The target is UPF0235 protein F2940_03195 from an Actinomycetota bacterium.

Target sequence: MNDPHLWWEGTATGMNLFVRVVPGAKKSEIAAITAEYVRIRLHAQAVEGQANAELLRFIAQWCNVRKSAVSLVNGEHARLKKVAIDGLYCPPDTTMF

Starting antibody Fv, numbered sequentially along each chain: VH: EVKLVESGGGLVKPGGSLKLSCTASGITLRFHVLSWVRQIPEKRLEWVASILIDGKIYYPDSVKGRFTISRDNVRNILYLQMSSLRSEDTALYYCARLSNSAYWGQGTLVTVSS VL: DIVMTQAAFSNPVTLGTSASISCRSTKSLPKKPGAYNLYWYLQKPGQSPQLLIYQGSNRASGVPDRFSSSGSGTDFTLRISRVEAEDVGVYYCAQFGTPPGTFGGGTKLEIK

Co-folded model of the target and the binder:
């Protein structure tokens, strides 16, 4: 039996990601994909606006979409964030194993 | 434009070792599930190894313990270290991203023969 | 292991007509959100395989809508409407939902 994917969901215009961020890293990278969220280390200081800007830039790079397609839906002040991606209807490489 | 280019194939005796490389451009390997797939000439495809985005690794029993997939995220290179090679490992080895927007290299031929 | 079974050859088809290629699995394929974990690849002569269908019925980028996939349980079909000369090759089904990932043996599409 396959578990449901909770770390992303489809929307009418694309998809949402559920992300837990860890700022202050040497480089931005995906650290883990769990059932409930993607953990992303960010090369940004632990300053809310800087971390959020780097998060959106990194997700755009990861998903190969324009930065304007990526936006923060909620969690601006929290480590667990909801990020919308317009025009992409499933995450890269989600269906294997 | 995405390009995957395999190298390192060749002729090797049973029990020998080879290390295959897959050089990638136009795609950042750490963002994707990457796989090795082999094809016995004019016959079926066989999945050989995958490395997931979070680093989790899978092999079929036929190669487990003998083959090791790894990736160098700095150089953007995927590897397959093969050891204890057998005649049934003779195949064309593809580096591939298999899902969504799939990309396959041209393959590198490994021949295991006495 | 989930064994994927295909006939080695399709019936030869006339250009412009429809073809169907069947694939059968030994167990129900695992579902990932919303779809069966079923893939279809085409290998044209002298080329590497290319993806046609992923996650059951989704067409890969650049694949025309005359390719479609259907089925349920353990029986799956790739349908090609209005077959063109460029469709000649070997069609593989595959699953990557349960390790080990497995491919069918391939079905060669031939034109009359």
């Amino acid at each position: 039996m396959n578990d449901p994917h909770l770390w992303w969901e489809g929307t009418a215009t694309g998809m949402n990601l559920f992300v837990r961020v860890v700022p202050g890293a040497k480089k931005s990278e995906i650290a883990a994909i769990t059932a409930e969220y993607v953990r992303i280390r960010l090369h940004a200081q632990a300053v809310e606006g800087q971390a959020n800007a780097e998060l959106l830039r990194f997700i755009a790079q990861w998903c190969n979409v324009r930065k304007s397609a990526v936006s923060l839906v909620n969690g601006e002040h929290a480590r667990l964030k909801k990020v919308a991606i317009d025009g992409l209807y499933c995450p890269p490489d989600t269906t294997m194993f | 434009e995405v390009k995957l280019v395999e190298s390192g194939g060749g002729l090797v005796k049973p029990g020998g070792s080879l290390k295959l490389s897959c050089t990638a451009s136009g795609i950042t390997l750490r963002f994707h599930v990457l796989s090795w797939v082999r094809q016995i000439p004019e016959k079926r495809l066989e999945w050989v190894a995958s490395i997931l985005i979070d680093g989790k690794i899978y092999y079929p029993d036929s190669v487990k313990g003998r083959f090791t997939i790894s990736r160098d995220n700095v150089r953007n290179i995927l590897y397959l270290q093969m050891s204890s090679l057998r005649s049934e490992d003779t195949a064309l080895y593809y580096c591939a991203r298999l899902s969504n927007s799939a990309y396959w290299g041209q393959g590198t031929l490994v021949t295991v023969s006495s | 292991d989930i064994v994927m079974t295909q006939a080695a050859f399709s019936n030869p088809v006339t250009l412009g007509t429809s073809a169907s290629i069947s694939c059968r699995s030994t167990k129900s394929l695992p579902k990932k959100p919303g779809a069966y974990n079923l893939y279809w690849y085409l290998q044209k002569p002298g080329q590497s395989p290319q993806l046609l269908i992923y996650q059951g019925s989704n067409r890969a980028s650049g694949v025309p809508d005359r390719f479609s996939s259907s089925g349920s349980g353990t029986d799956f079909t790739l349908r090609i409407s209005r077959v063109e000369a460029e469709d000649v090759g070997v069609y593989y089904c595959a699953q990557f939902g349960t390790p080990p990932g497995t491919f069918g043996g391939g079905t060669k599409l031939e034109i009359k």

The structures and binding effects described here, however plausible, are computed predictions and not measurements.

## Mutant 1: VH Ser35

The first mutant has tyrosine in place of VH Ser35, a CDR-H1 residue that grazes target Met96. Taken on its own, the change is predicted to disfavor binding. No reliable pose emerges, perhaps because the site has too little room for a ring.

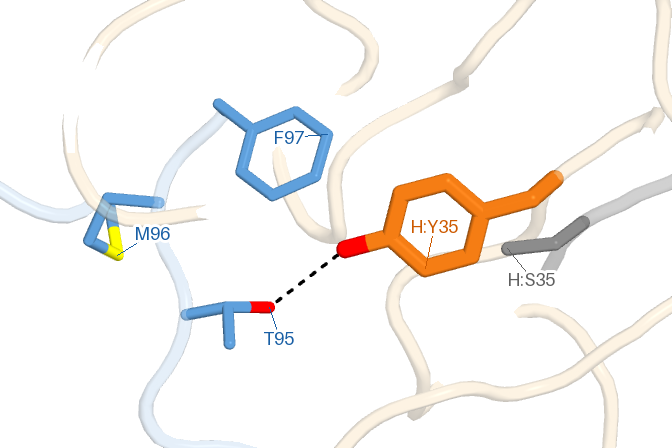
Tyrosine (orange) in place of VH Ser35 (gray), with target Thr95, Met96 and Phe97 (blue). These views use one predicted model apiece and draw its polar contacts as dashes; the description keeps to bonds found in a majority of the models.

## Mutant 2: VH Tyr58

Histidine goes in place of VH Tyr58, which rests against target Phe97 from CDR-H2. For this variant, the predicted affinity holds steady. Its pose is uncertain, so we cannot tell whether the smaller ring keeps the contact. Tyrosine stays.

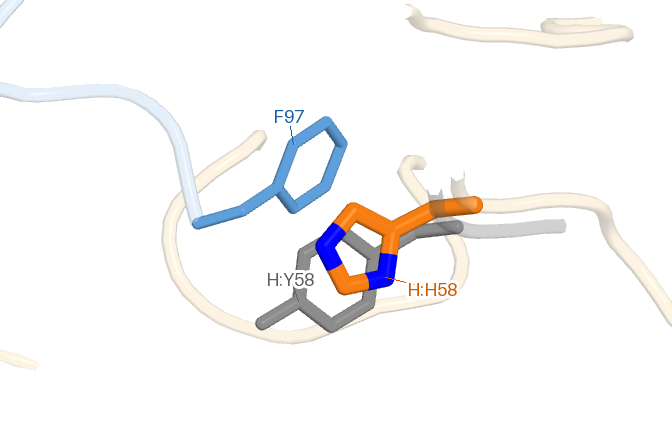
Histidine in place of VH Tyr58, with target Phe97.

## Mutant 3: VH Phe31 and VL Pro33

This mutant has leucine in place of VH Phe31 and aspartate in place of VL Pro33. The phenylalanine lies against Phe58, Gln61 and Trp62 of a target helix, while the proline, in CDR-L1, meets target His5 and Trp8. Predicted recognition is about equal to that of the running best, still the starting design.

Leucine keeps all three helix contacts and a backbone hydrogen bond to target Trp62, suggesting that an aliphatic group can serve here. Aspartate reaches only target His5. Neither change is kept.

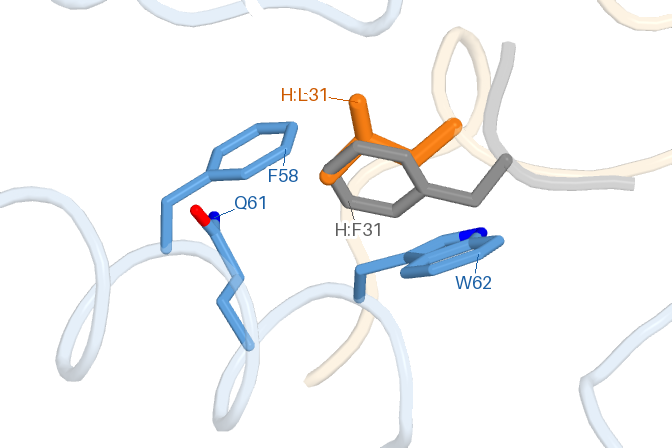
Leucine in place of VH Phe31, with target Phe58, Gln61 and Trp62.

## Mutant 4: VH Leu98 and VL Gly101

Valine goes in place of VH Leu98, which contacts target Met96, and leucine in place of VL Gly101, which brushes target Phe97. Together, these CDR3 changes weaken predicted binding. The model finds no dependable arrangement. Shortening the leucine may cost packing, or replacing the glycine may crowd its loop.

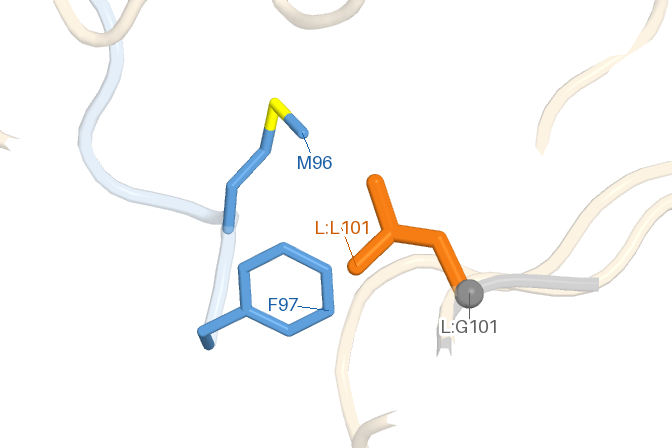
Leucine in place of VL Gly101, overlaid on the earlier pose, with target Met96 and Phe97.

## Mutant 5: VH Arg97 and VL Phe96

Here isoleucine stands in place of VH Arg97, the salt-bridge partner of target Asp93, and tyrosine in place of VL Phe96, which lies against target Met96 and Phe97. Taken together, the changes appear to disfavor binding in the model, and the pose is unresolved. Isoleucine cannot pair with a carboxylate, which is a likely cost, though tyrosine's added hydroxyl may also suit its greasy surroundings poorly.

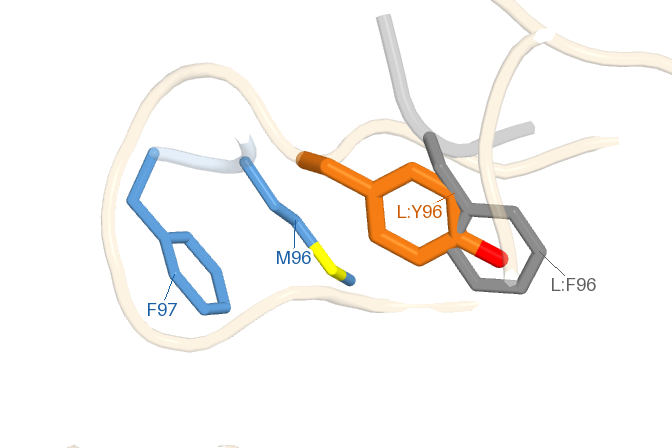
Tyrosine in place of VL Phe96, with target Met96 and Phe97.

## Mutant 6: VH Phe31 and VL Lys32

Lysine goes in place of VH Phe31, on the target helix, and isoleucine in place of VL Lys32, which lightly touches target His5, Thr95 and Phe97. For this variant, the predicted affinity declines. No trustworthy pose is available. A charge may be less welcome than leucine beside the helix's aromatic rings, but the VL change could equally be responsible.

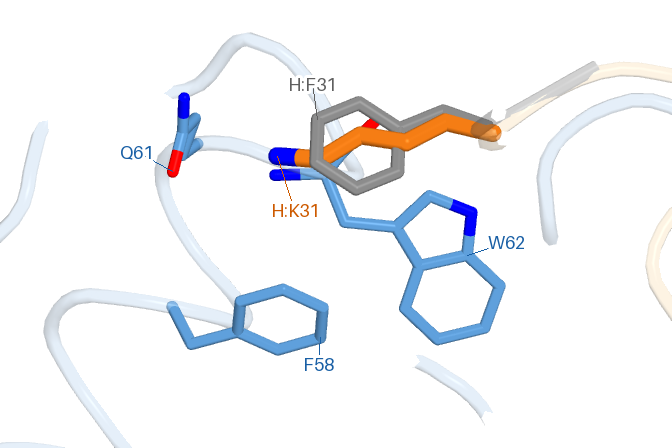
Lysine in place of VH Phe31, overlaid on the earlier pose, with target Phe58, Gln61 and Trp62.

## Mutant 7: VH Ser50 and Ser99

This mutant has leucine in place of VH Ser50, which sits against target Phe97, and arginine in place of VH Ser99, which hydrogen-bonds to target Thr95. Predicted recognition is poorer than in the running best. The complex cannot be placed with confidence. Both side chains grow considerably, and either might obstruct the target's C-terminal tail.

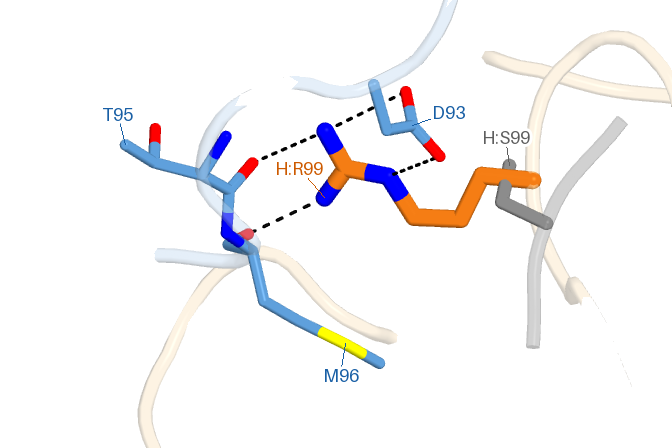
Arginine in place of VH Ser99, with target Asp93, Thr95 and Met96.

## Mutant 8: VH Val33 and Ser35

Lysine goes in place of VH Val33, and methionine in place of VH Ser35. The valine contacts target Asp93 and Met96, with a backbone hydrogen bond to the former, while the serine skims Met96. The pair weakens predicted binding and leaves the pose in doubt. Crowding around target Met96 would fit both this result and the tyrosine tried at VH position 35, although the new charge may also contribute.

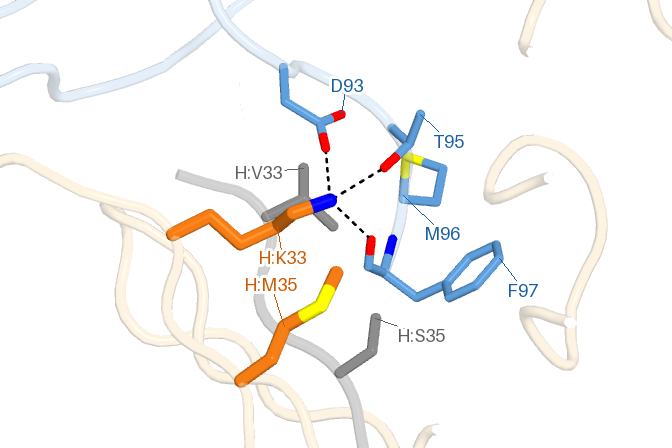
Lysine in place of VH Val33 and methionine in place of VH Ser35, with target Asp93, Thr95, Met96 and Phe97.

## Mutant 9: VH Ser99 and VL Pro33

Leucine goes in place of VH Ser99, the hydrogen-bond partner of target Thr95, and threonine in place of VL Pro33, the neighbor of target His5 and Trp8. Taken together, the changes are predicted to favor binding, and this mutant becomes the running best.

Leucine lies against target Asp93 and Met96, whereas threonine makes no lasting contact. Nonpolar packing on the methionine plausibly outweighs the lost hydrogen bond, but the two changes are not separated. The pose also shifts: VH His32 trades its hydrogen bond with target Asp93 for contact with Trp62, and VH Arg30 approaches target Lys27.

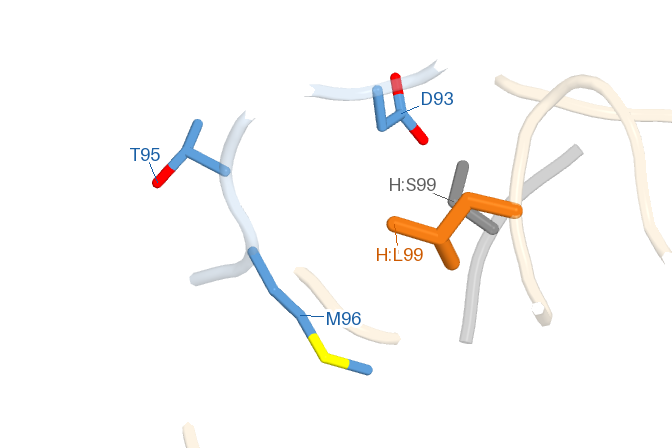
Leucine in place of VH Ser99, with target Asp93, Thr95 and Met96.

## Mutant 10: VH Leu99

Phenylalanine goes in place of the new VH Leu99, next to target Asp93 and Met96. For this variant, the predicted affinity declines. The model settles on no clear pose. Hydrophobicity alone is evidently insufficient, and a rigid ring, like the long arginine earlier, may overfill a space that suits leucine.

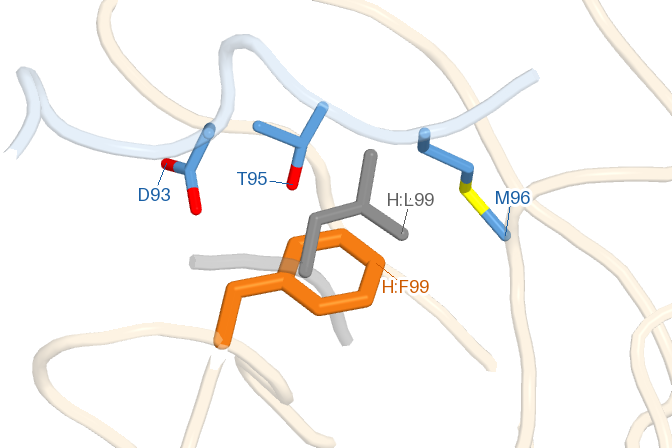
Phenylalanine in place of VH Leu99, with target Asp93, Thr95 and Met96.

## Mutant 11: VH Gly26 and Val33

This mutant has asparagine in place of VH Gly26, which just reaches target Asn64, and isoleucine in place of VH Val33, now against target Thr94, Thr95 and Met96. Predicted recognition is about equal to that of the running best.

Asparagine makes a backbone hydrogen bond to target Asn64, and isoleucine adds target Asp93 to valine's contacts. The extra contacts bring no evident benefit, and neither change is kept.

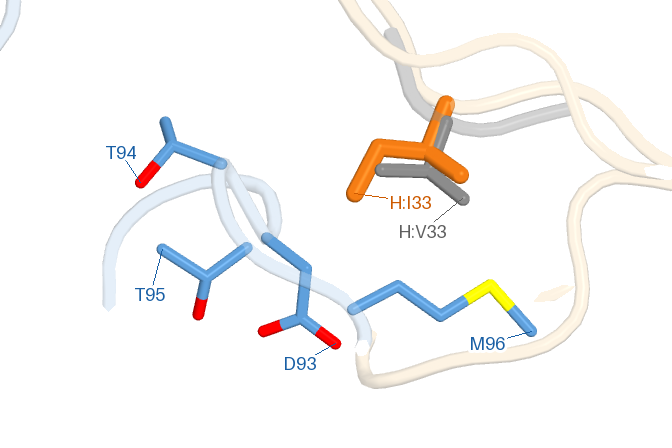
Isoleucine in place of VH Val33, with target Asp93, Thr94, Thr95 and Met96.

## Mutant 12: VH Arg30 and VL Thr33

Leucine goes in place of VH Arg30, whose positive charge lies near target Lys27, and tyrosine in place of VL Thr33, which has no stable partner. These changes greatly strengthen predicted binding, and both enter the running best.

Leucine makes no persistent contact but removes the like-charge pairing. Tyrosine spans target Trp8, Cys90, Thr94 and Thr95, covering a surface that threonine does not reach. Relief of repulsion and new packing may both help. The pose shifts too, moving VH Phe31 away from target Phe58 and onto Ile30 and Ala31.

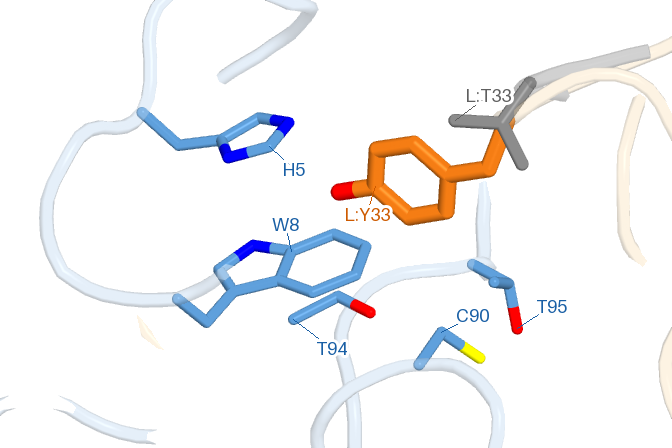
Tyrosine in place of VL Thr33, with the old binder overlaid on the new pose and target His5, Trp8, Cys90, Thr94 and Thr95.

## Mutant 13: VH His32

Isoleucine goes in place of VH His32, which leans on target Trp62. Taken on its own, the change is predicted to favor binding, and it joins the running best.

Isoleucine rests against target Asp93, and the pose moves again, returning VH Phe31 to target Phe58, Gln61 and Trp62. Since a nonpolar group offers little to a carboxylate, the benefit may come indirectly from this reseating of CDR-H1.

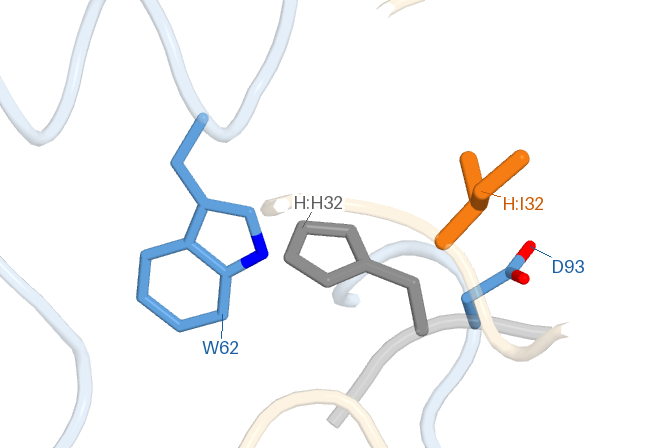
Isoleucine in place of VH His32, with target Trp62 and Asp93.

## Mutant 14: VH Leu52 and VL Tyr33

Phenylalanine goes in place of VH Leu52, a contact of target Met96, and serine in place of VL Tyr33. The tyrosine now covers target His5, Trp8, Cys90, Pro91 and Thr95 and hydrogen-bonds to Thr94. For this variant, the predicted affinity declines sharply.

Phenylalanine keeps target Met96 and adds Phe97, but serine merely grazes target Trp8. Losing the tyrosine's broad packing and hydrogen bonds is the likelier cause, although the VH ring may contribute.

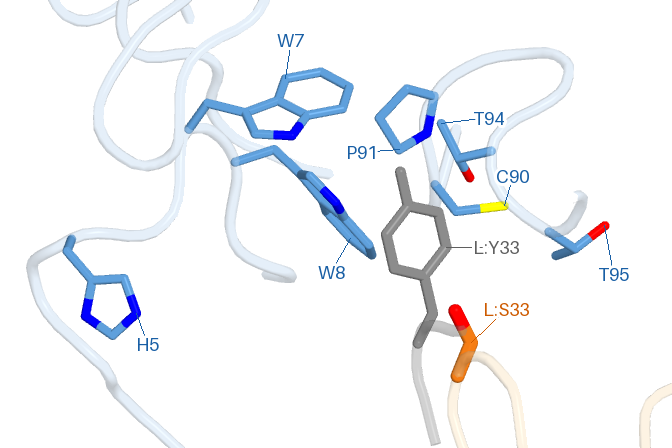
Serine in place of VL Tyr33, with target His5, Trp7, Trp8, Cys90, Pro91, Thr94 and Thr95.

## Mutant 15: VH Leu98 and VL Lys31

This mutant has phenylalanine in place of VH Leu98, now only lightly touching target Met96, and serine in place of VL Lys31, which lies against target Met1. Predicted recognition is far poorer than in the running best.

Phenylalanine gains no further contact, and serine loses target Met1. In addition, VL Lys32 leaves target Thr95, and VL Tyr33 loses its hydrogen bonds to target Thr94. Either change may therefore disturb the seating of CDR-L1.

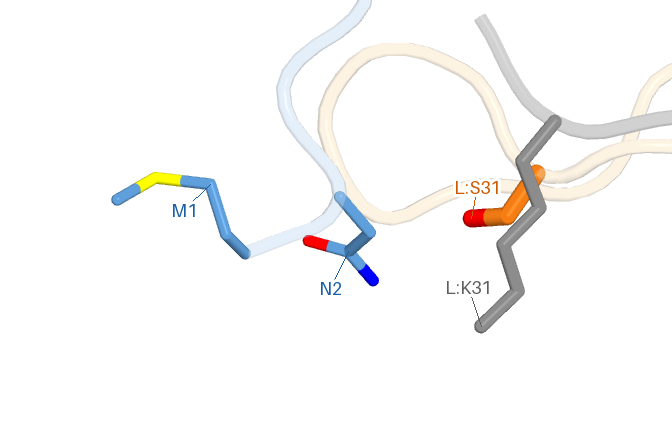
Serine in place of VL Lys31, with target Met1 and Asn2.

## The final design

Mutant 13 is the best overall, with a confidently modelled interface and far better predicted binding than the starting design. It carries leucine in place of VH Arg30, isoleucine in place of VH His32, leucine in place of VH Ser99 and tyrosine in place of VL Pro33.

Final sequence: VH: EVKLVESGGGLVKPGGSLKLSCTASGITLLFIVLSWVRQIPEKRLEWVASILIDGKIYYPDSVKGRFTISRDNVRNILYLQMSSLRSEDTALYYCARLLNSAYWGQGTLVTVSS VL: DIVMTQAAFSNPVTLGTSASISCRSTKSLPKKYGAYNLYWYLQKPGQSPQLLIYQGSNRASGVPDRFSSSGSGTDFTLRISRVEAEDVGVYYCAQFGTPPGTFGGGTKLEIK

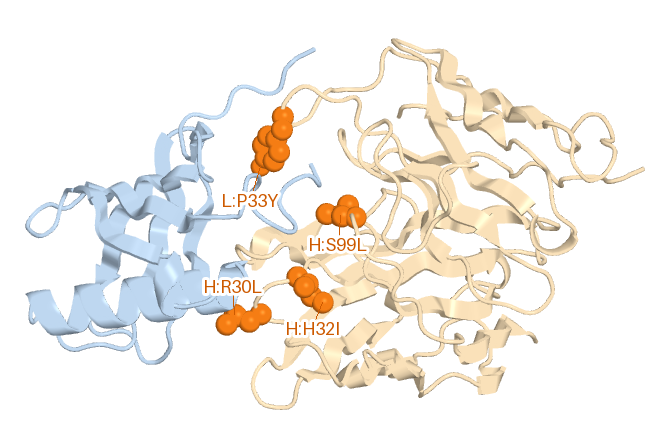
The final complex, with the target pale blue, the binder pale orange and the changed side chains as orange spheres.

## What the target wants

The predictions favor a close fit around the target's tail, from Asp93 to Phe97. VH Arg97 supplies a positive partner for Asp93, and VL Asn37 and Tyr39 hydrogen-bond to Thr95. Medium-sized aliphatic groups at VH positions 33, 52 and 99 surround Met96, while VH Trp47, VH Tyr58 and VL Pro99 cradle Phe97.

Beside the tail, the models favor tyrosine at VL position 33, with its ring across the target's Trp8 patch and hydrogen bonds to Thr94. VL Lys31 meets target Met1, and VL Lys32 pairs with target Asp3. The target helix suits a hydrophobic group at VH position 31, with isoleucine favored at VH position 32.

The predictions argue against large side chains at VH position 35 and phenylalanine at VH position 99. More tentatively, because the evidence comes from paired changes, they discourage positive charge at VH positions 30, 31, 33 and 99, replacing VH Arg97 or Leu98, and shortening VL Lys31 or Tyr33.